# Minibinder design against a Nudix hydrolase domain-containing protein

The target is a Nudix hydrolase domain-containing protein from Bacteria candidate phyla.

Target sequence: MEKIFDFLHAIKLCATRYSINLMTVRTQVVIAIIKNKIGNVLLLKRLRVETAKDGAQLMWAFPGGKPNTGESLEDAVVREVKQETGFNIKVLEKISERDHPQFPAHIIYFACELADFRVKPILDIHEVSEIKWVEPTALSNYFTSDLDAHVAKSLGI

Starting binder sequence: SMSDKEFIKQVKKHAKKYAKRNGMSKKQRKRVIKLFEDILKNGAKPTEEQVKTEDFAILVLMLESLAEEIKKQ

In silico complex, binder last:
Amino acid sequence: MEKIFDFLHAIKLCATRYSINLMTVRTQVVIAIIKNKIGNVLLLKRLRVETAKDGAQLMWAFPGGKPNTGESLEDAVVREVKQETGFNIKVLEKISERDHPQFPAHIIYFACELADFRVKPILDIHEVSEIKWVEPTALSNYFTSDLDAHVAKSLGI
Amino acid sequence: SMSDKEFIKQVKKHAKKYAKRNGMSKKQRKRVIKLFEDILKNGAKPTEEQVKTEDFAILVLMLESLAEEIKKQ
Repeated sequence: MEKIFDFLHAIKLCATRYSINLMTVRTQVVIAIIKNKIGNVLLLKRLRVETAKDGAQLMWAFPGGKPNTGESLEDAVVREVKQETGFNIKVLEKISERDHPQFPAHIIYFACELADFRVKPILDIHEVSEIKWVEPTALSNYFTSDLDAHVAKSLGI
Repeated sequence: SMSDKEFIKQVKKHAKKYAKRNGMSKKQRKRVIKLFEDILKNGAKPTEEQVKTEDFAILVLMLESLAEEIKKQ
């Protein structure tokens, strides 16, 4: 019989005994999949201390961040994109959601488009070093992992 | 029934898939697997110090993913 169920139950029980609430371990993170008129997708490069020794590096990412307390997820993604890039966006729909593999976060992807045409970006210089509009077929060049399957489908790839 | 050796192999195989799907680095995947093995060797009894780590939270999420896949078989 499968050991996974007994093992998982046992380790969760220990967490409860230590007063660690695993239900609050995950933080929600909203991500914007922003397409322009020609179908390219916005990526931004986050400012991080570069380290080659442990595999960490400067990472291209979709725009996004954490909701504030009491803030809707759609409002959060609009605010984060405005803060990070200066762009105003319209949220079209939720694409999907998944668990983040590297830290306790739950990720929600939104399909978005620019609301304001021809606005030049004003980057949050503390967090973002540059932006790039990327063809969907080239996105794999910017990430070390596969894209979320529903995001890939929404982009036609 | 499944031996501990077989269970470890199952978890390692899933961890590779989970890491690829979710963007985990090789270093982080190895830390999470080491944590799993240490807890398993201790009779599925993590220490308080282990439970407080981000790696433990990730381990739980990864194992929940495996359990969910097995339920759907």

All structures and binding changes here are computed by a model, not measured.

## The target's N-terminal helix

Problem: What does glutamine in place of Lys45, in a binder loop, do?

Solution: It is predicted to be neutral. Lysine only grazes the target's Cys14, and glutamine grazes Cys14 and Arg17, so the charge here seems to matter little. The starting binder remains the working design.

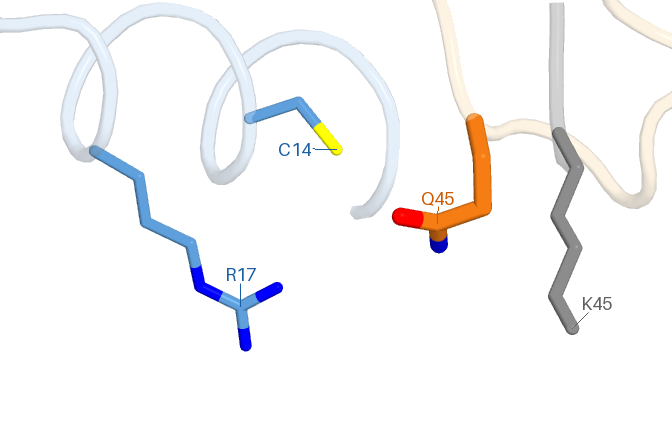
Glutamine (orange) in place of Lys45 (gray), with target Cys14 and Arg17 (blue). Each close-up shows one of several predicted models, with close polar atoms joined by dashes; only those that persist from model to model count as bonds in the text.

Problem: How does aspartate in place of Glu48, in the binder's third helix, fare?

Solution: Predicted affinity is lower, and Glu48 stays. Glutamate rests against the target's Tyr18. Aspartate has the same charge and may simply be too short, but this design has no reliable pose to confirm that.

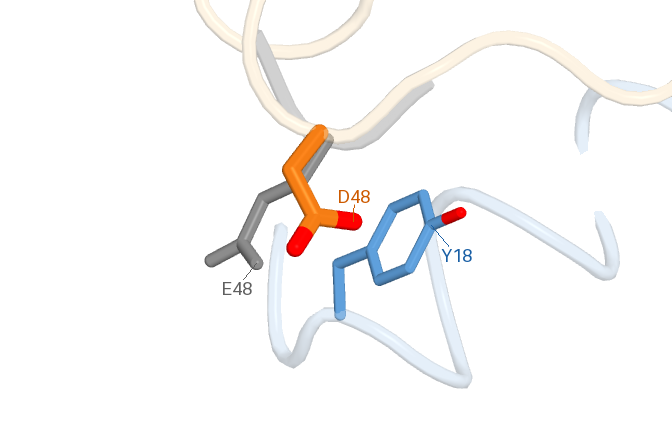
Aspartate in place of Glu48, overlaid on the earlier pose, near target Tyr18.

Problem: What follows from valine in place of Ile39, in the binder's second helix?

Solution: The replacement is predicted to be neutral and is not kept. Both side chains lie against the target's Phe7, so isoleucine's extra carbon appears dispensable.

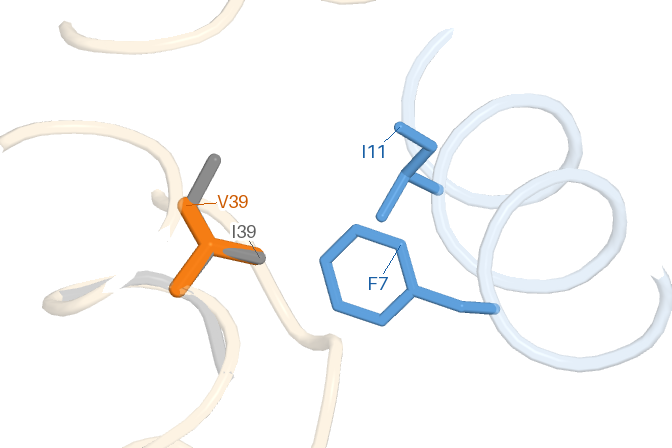
Valine in place of Ile39, with the old binder overlaid on the new pose, by target Phe7 and Ile11.

## The target loops around Phe103 and Glu50

Problem: What is the effect of phenylalanine in place of Leu61, in the binder's fourth helix?

Solution: Predicted affinity is much higher, and Phe61 enters the working design. Leucine touches the target's Pro104, whereas phenylalanine spans Gln102, Phe103 and Pro104. Its broad ring probably covers this loop's aromatic and proline surfaces better. Elsewhere, binder Tyr18 gains target Phe103 and binder Lys20 gains target Thr51 and Ala52, while binder Glu64 loses packing against target Lys12.

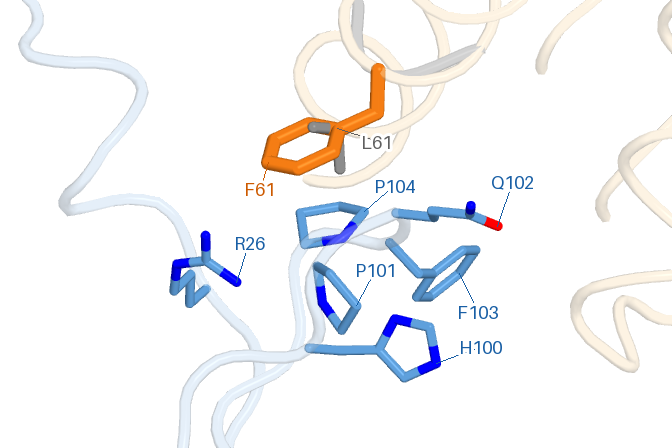
Phenylalanine in place of Leu61, with the old binder overlaid on the new pose, by target Arg26 and His100 through Pro104.

Problem: What about valine in place of Tyr18, in the binder's first helix?

Solution: This is predicted to be strongly deleterious, so Tyr18 stays. Tyrosine hydrogen-bonds to the backbone of the target's Gln102 and leans on Phe103. Valine, short and without a hydroxyl, keeps no lasting contact, and binder Lys20 also loses target Ala52. The tyrosine likely helps anchor this helix.

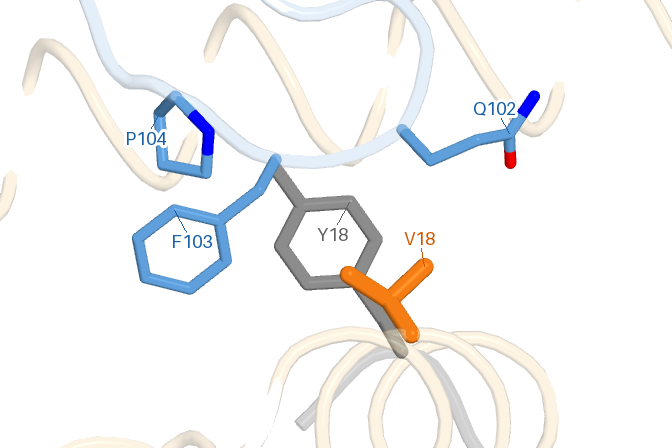
Valine in place of Tyr18, beside target Gln102, Phe103 and Pro104.

Problem: Further along that helix, how does valine in place of Lys20 perform?

Solution: It is predicted to be beneficial and is carried forward. Lysine contacts the target's Thr51 and Ala52, and valine adds Glu50. That glutamate also gains packing from binder Lys16 and a backbone-to-backbone hydrogen bond with binder Met24. A compact side chain may let the loop settle closer.

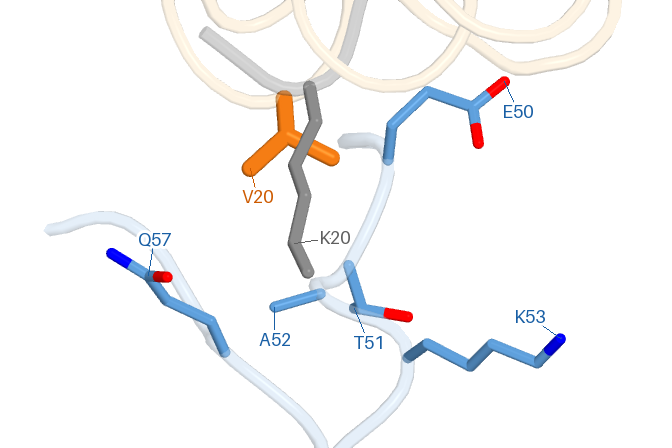
Valine in place of Lys20, with target Glu50, Thr51, Ala52 and Lys53.

## Along the target's N-terminal segment

Problem: What happens with glutamate in place of the binder's Lys45?

Solution: Predicted affinity is about the same, and Lys45 stays. Glutamate settles against the target's Cys14, which lysine only brushes. Positive, uncharged and negative side chains all fare alike, suggesting a tolerant position.

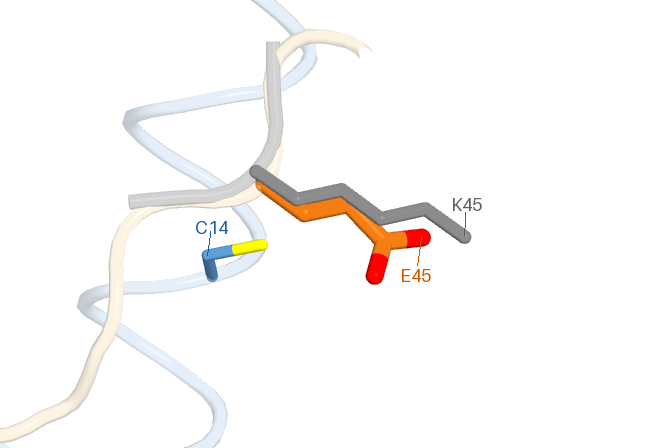
Glutamate in place of Lys45, next to target Cys14.

Problem: What does threonine in place of Leu63, in the binder's fourth helix, change?

Solution: The predicted effect is neutral, and Leu63 remains. Threonine keeps leucine's contacts with the target's Ile4, Phe7 and Leu8, and binder Ala67 picks up Ile4. That added packing may offset putting a smaller, more polar residue on a hydrophobic patch.

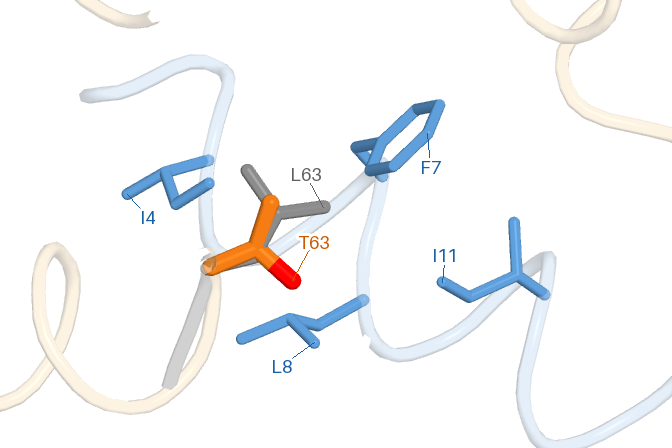
Threonine in place of Leu63, facing target Ile4, Phe7, Leu8 and Ile11.

Problem: How does proline in place of Ser1, at the binder's N-terminus, fare?

Solution: It is predicted to be neutral and is set aside. Serine has no persistent partner and proline merely skims the target's Met1, probably too lightly to matter.

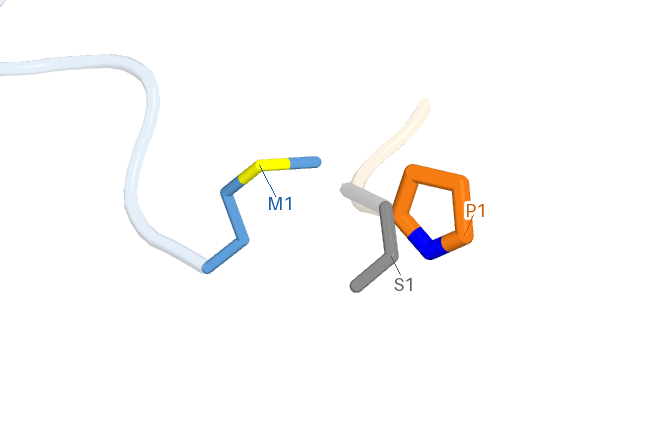
Proline in place of Ser1, near target Met1.

## The binder's fourth helix and loop residues

Problem: What comes of phenylalanine in place of Ala57 together with tryptophan in place of Glu64, both in the binder's fourth helix?

Solution: Predicted affinity is far lower, and neither is kept. Ala57 fits against the target's Val25 and Pro104, while Glu64 touches Leu8 and forms a salt bridge with Lys12. The new design has no trustworthy pose. Crowding by either ring or loss of the salt bridge could be responsible, but the replacements cannot be judged separately.

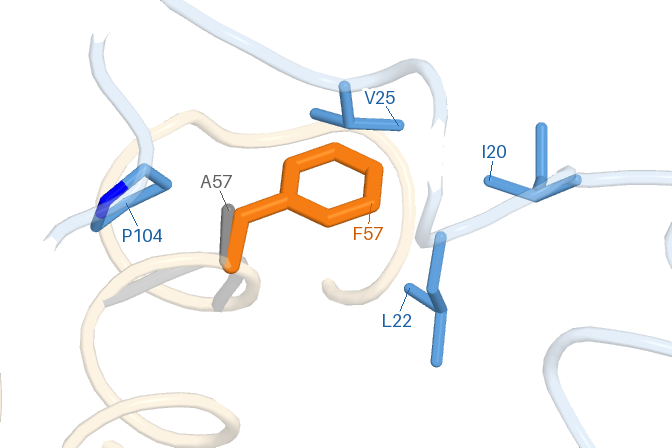
Phenylalanine in place of Ala57, overlaid on the earlier pose, among target Ile20, Leu22, Val25 and Pro104.

Problem: What about alanine in place of the binder's Ser25, with valine in place of its Ile58?

Solution: Together they are predicted to be neutral, leaving the working design unchanged. Loop residue 25 grazes the target's Arg48 and Glu50 either way, with alanine also brushing Val49. Valine retains isoleucine's hold on target Phe103 and Pro104. Binder Lys26 and Glu54 gain target Glu50 and Thr27, respectively, to no evident advantage.

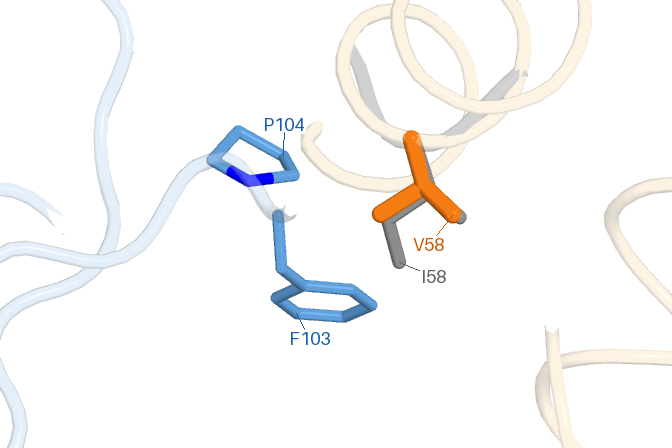
Valine in place of Ile58, against target Phe103 and Pro104.

Problem: How does the binder respond to glutamine in place of Ser1 plus glutamate in place of Ser25?

Solution: Predicted affinity hardly moves, and both serines stay. Glutamine adds only a glancing touch on the target's Met1. Glutamate lies against target Arg48, which serine just grazes, but also approaches the like-charged Glu127. Attraction and repulsion may cancel.

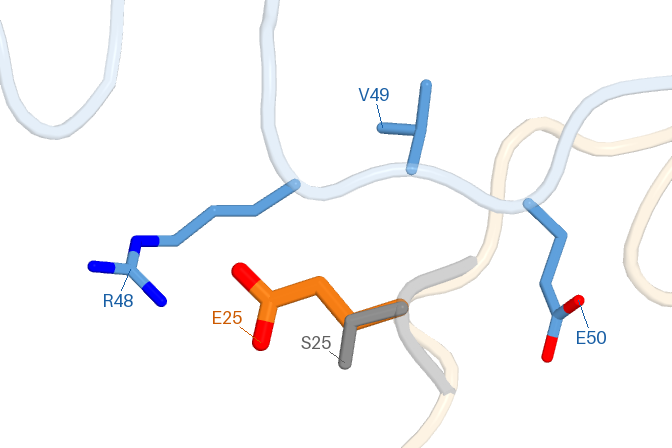
Glutamate in place of Ser25, by target Arg48, Val49 and Glu50.

## Around the target's Phe7, Tyr18 and Gln102

Problem: What results from tyrosine in place of the binder's Ile39 with leucine in place of its Val51, in the third helix?

Solution: The pair is predicted to be beneficial, and both join the working design. The partners are unchanged: target Phe7 for residue 39, and target Ala15, Tyr18 and Ile20 for residue 51. Binder Phe61 gains target Met23, but binder Pro46 loses target Ile11 and its backbone hydrogen bond to target Tyr18, and binder Glu54 loses a hydrogen bond to target Thr27. Larger side chains may fill these hydrophobic sites better, though the contacts do not settle why, and neither replacement can take the credit alone.

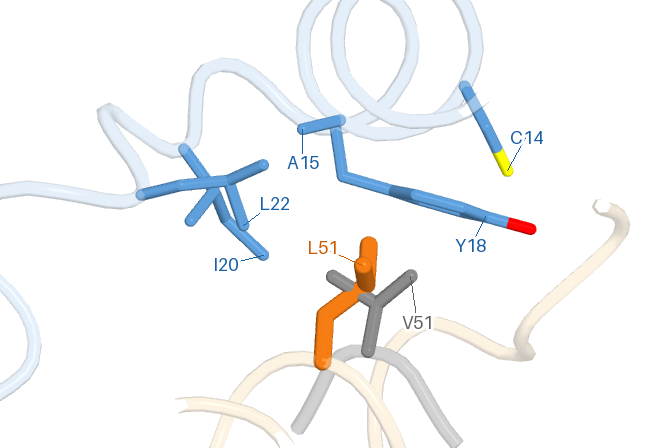
Leucine in place of Val51, with target Cys14, Ala15, Tyr18, Ile20 and Leu22.

Problem: What does arginine in place of the binder's Glu48 do?

Solution: It is predicted to be neutral, so Glu48 remains. Arginine keeps the packing on the target's Tyr18 and adds a hydrogen bond to its backbone, while binder Phe56 loses target Leu22. Taken with the aspartate result, this suggests that length matters more than charge.

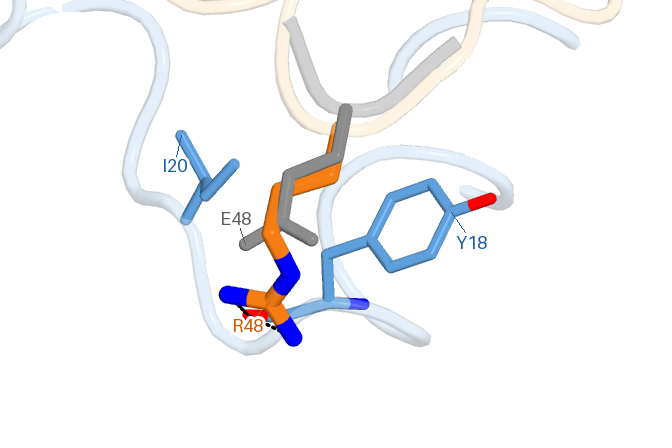
Arginine in place of Glu48, beside target Tyr18 and Ile20.

Problem: What is the effect of alanine in place of Arg21, in the binder's first helix?

Solution: Predicted affinity is essentially unchanged, and Arg21 stays. Arginine's faint contact with the target's Gln102 disappears with alanine, and apparently contributes little.

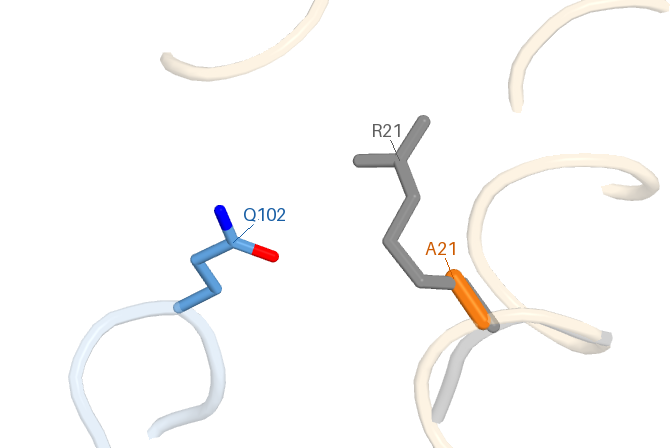
Alanine in place of Arg21, near target Gln102.

Problem: How does tryptophan in place of Phe36, in the binder's second helix, fare?

Solution: The replacement is predicted to be deleterious and is dropped. Both rings lie against the target's Phe7, so the contacts do not explain the loss. Tryptophan may be too bulky here.

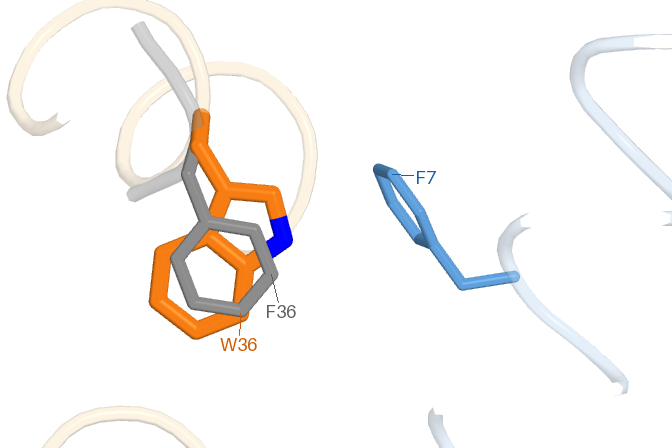
Tryptophan in place of Phe36, against target Phe7.

## What the target wants from a binder

The best design carries Val20, Tyr39, Leu51 and Phe61. Its predicted affinity is far higher than that of the starting binder, and its interface is modelled with confidence.

Final binder sequence: SMSDKEFIKQVKKHAKKYAVRNGMSKKQRKRVIKLFEDYLKNGAKPTEEQLKTEDFAILVFMLESLAEEIKKQ

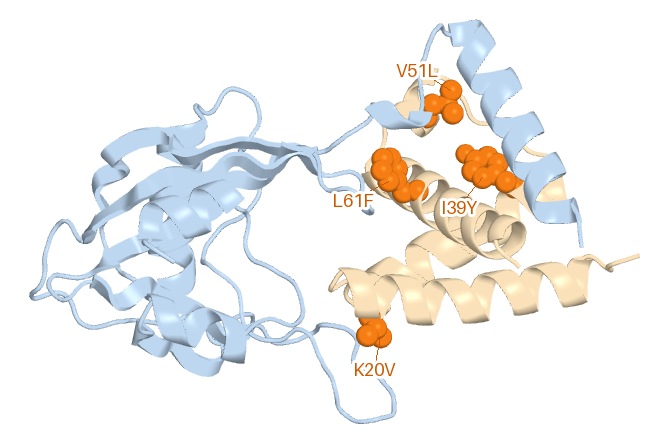
The final complex, with the target pale blue, the binder pale orange and side chains that differ from the start as orange spheres.

The predictions favor aromatic side chains against the target's loop from Gln102 to Pro104: phenylalanine at binder position 61 and a hydrogen-bonding tyrosine at 18. Against the target's Glu50 loop, they prefer compact valine to lysine at binder position 20.

The target's N-terminal helix suits hydrophobic cover, with binder Phe36 and Tyr39 on Phe7, and binder Leu51 on Ala15 and neighboring residues. Tyr39 and Leu51 are supported only as a pair. Binder position 48 appears to need a long side chain of either charge, while positions 1, 21, 25, 45, 58 and 63 tolerate the replacements tried.

In the binder, the predictions argue against shrinking Tyr18 to valine, shortening Glu48 to aspartate, enlarging Phe36 to tryptophan, and putting large rings at 57 and 64 together.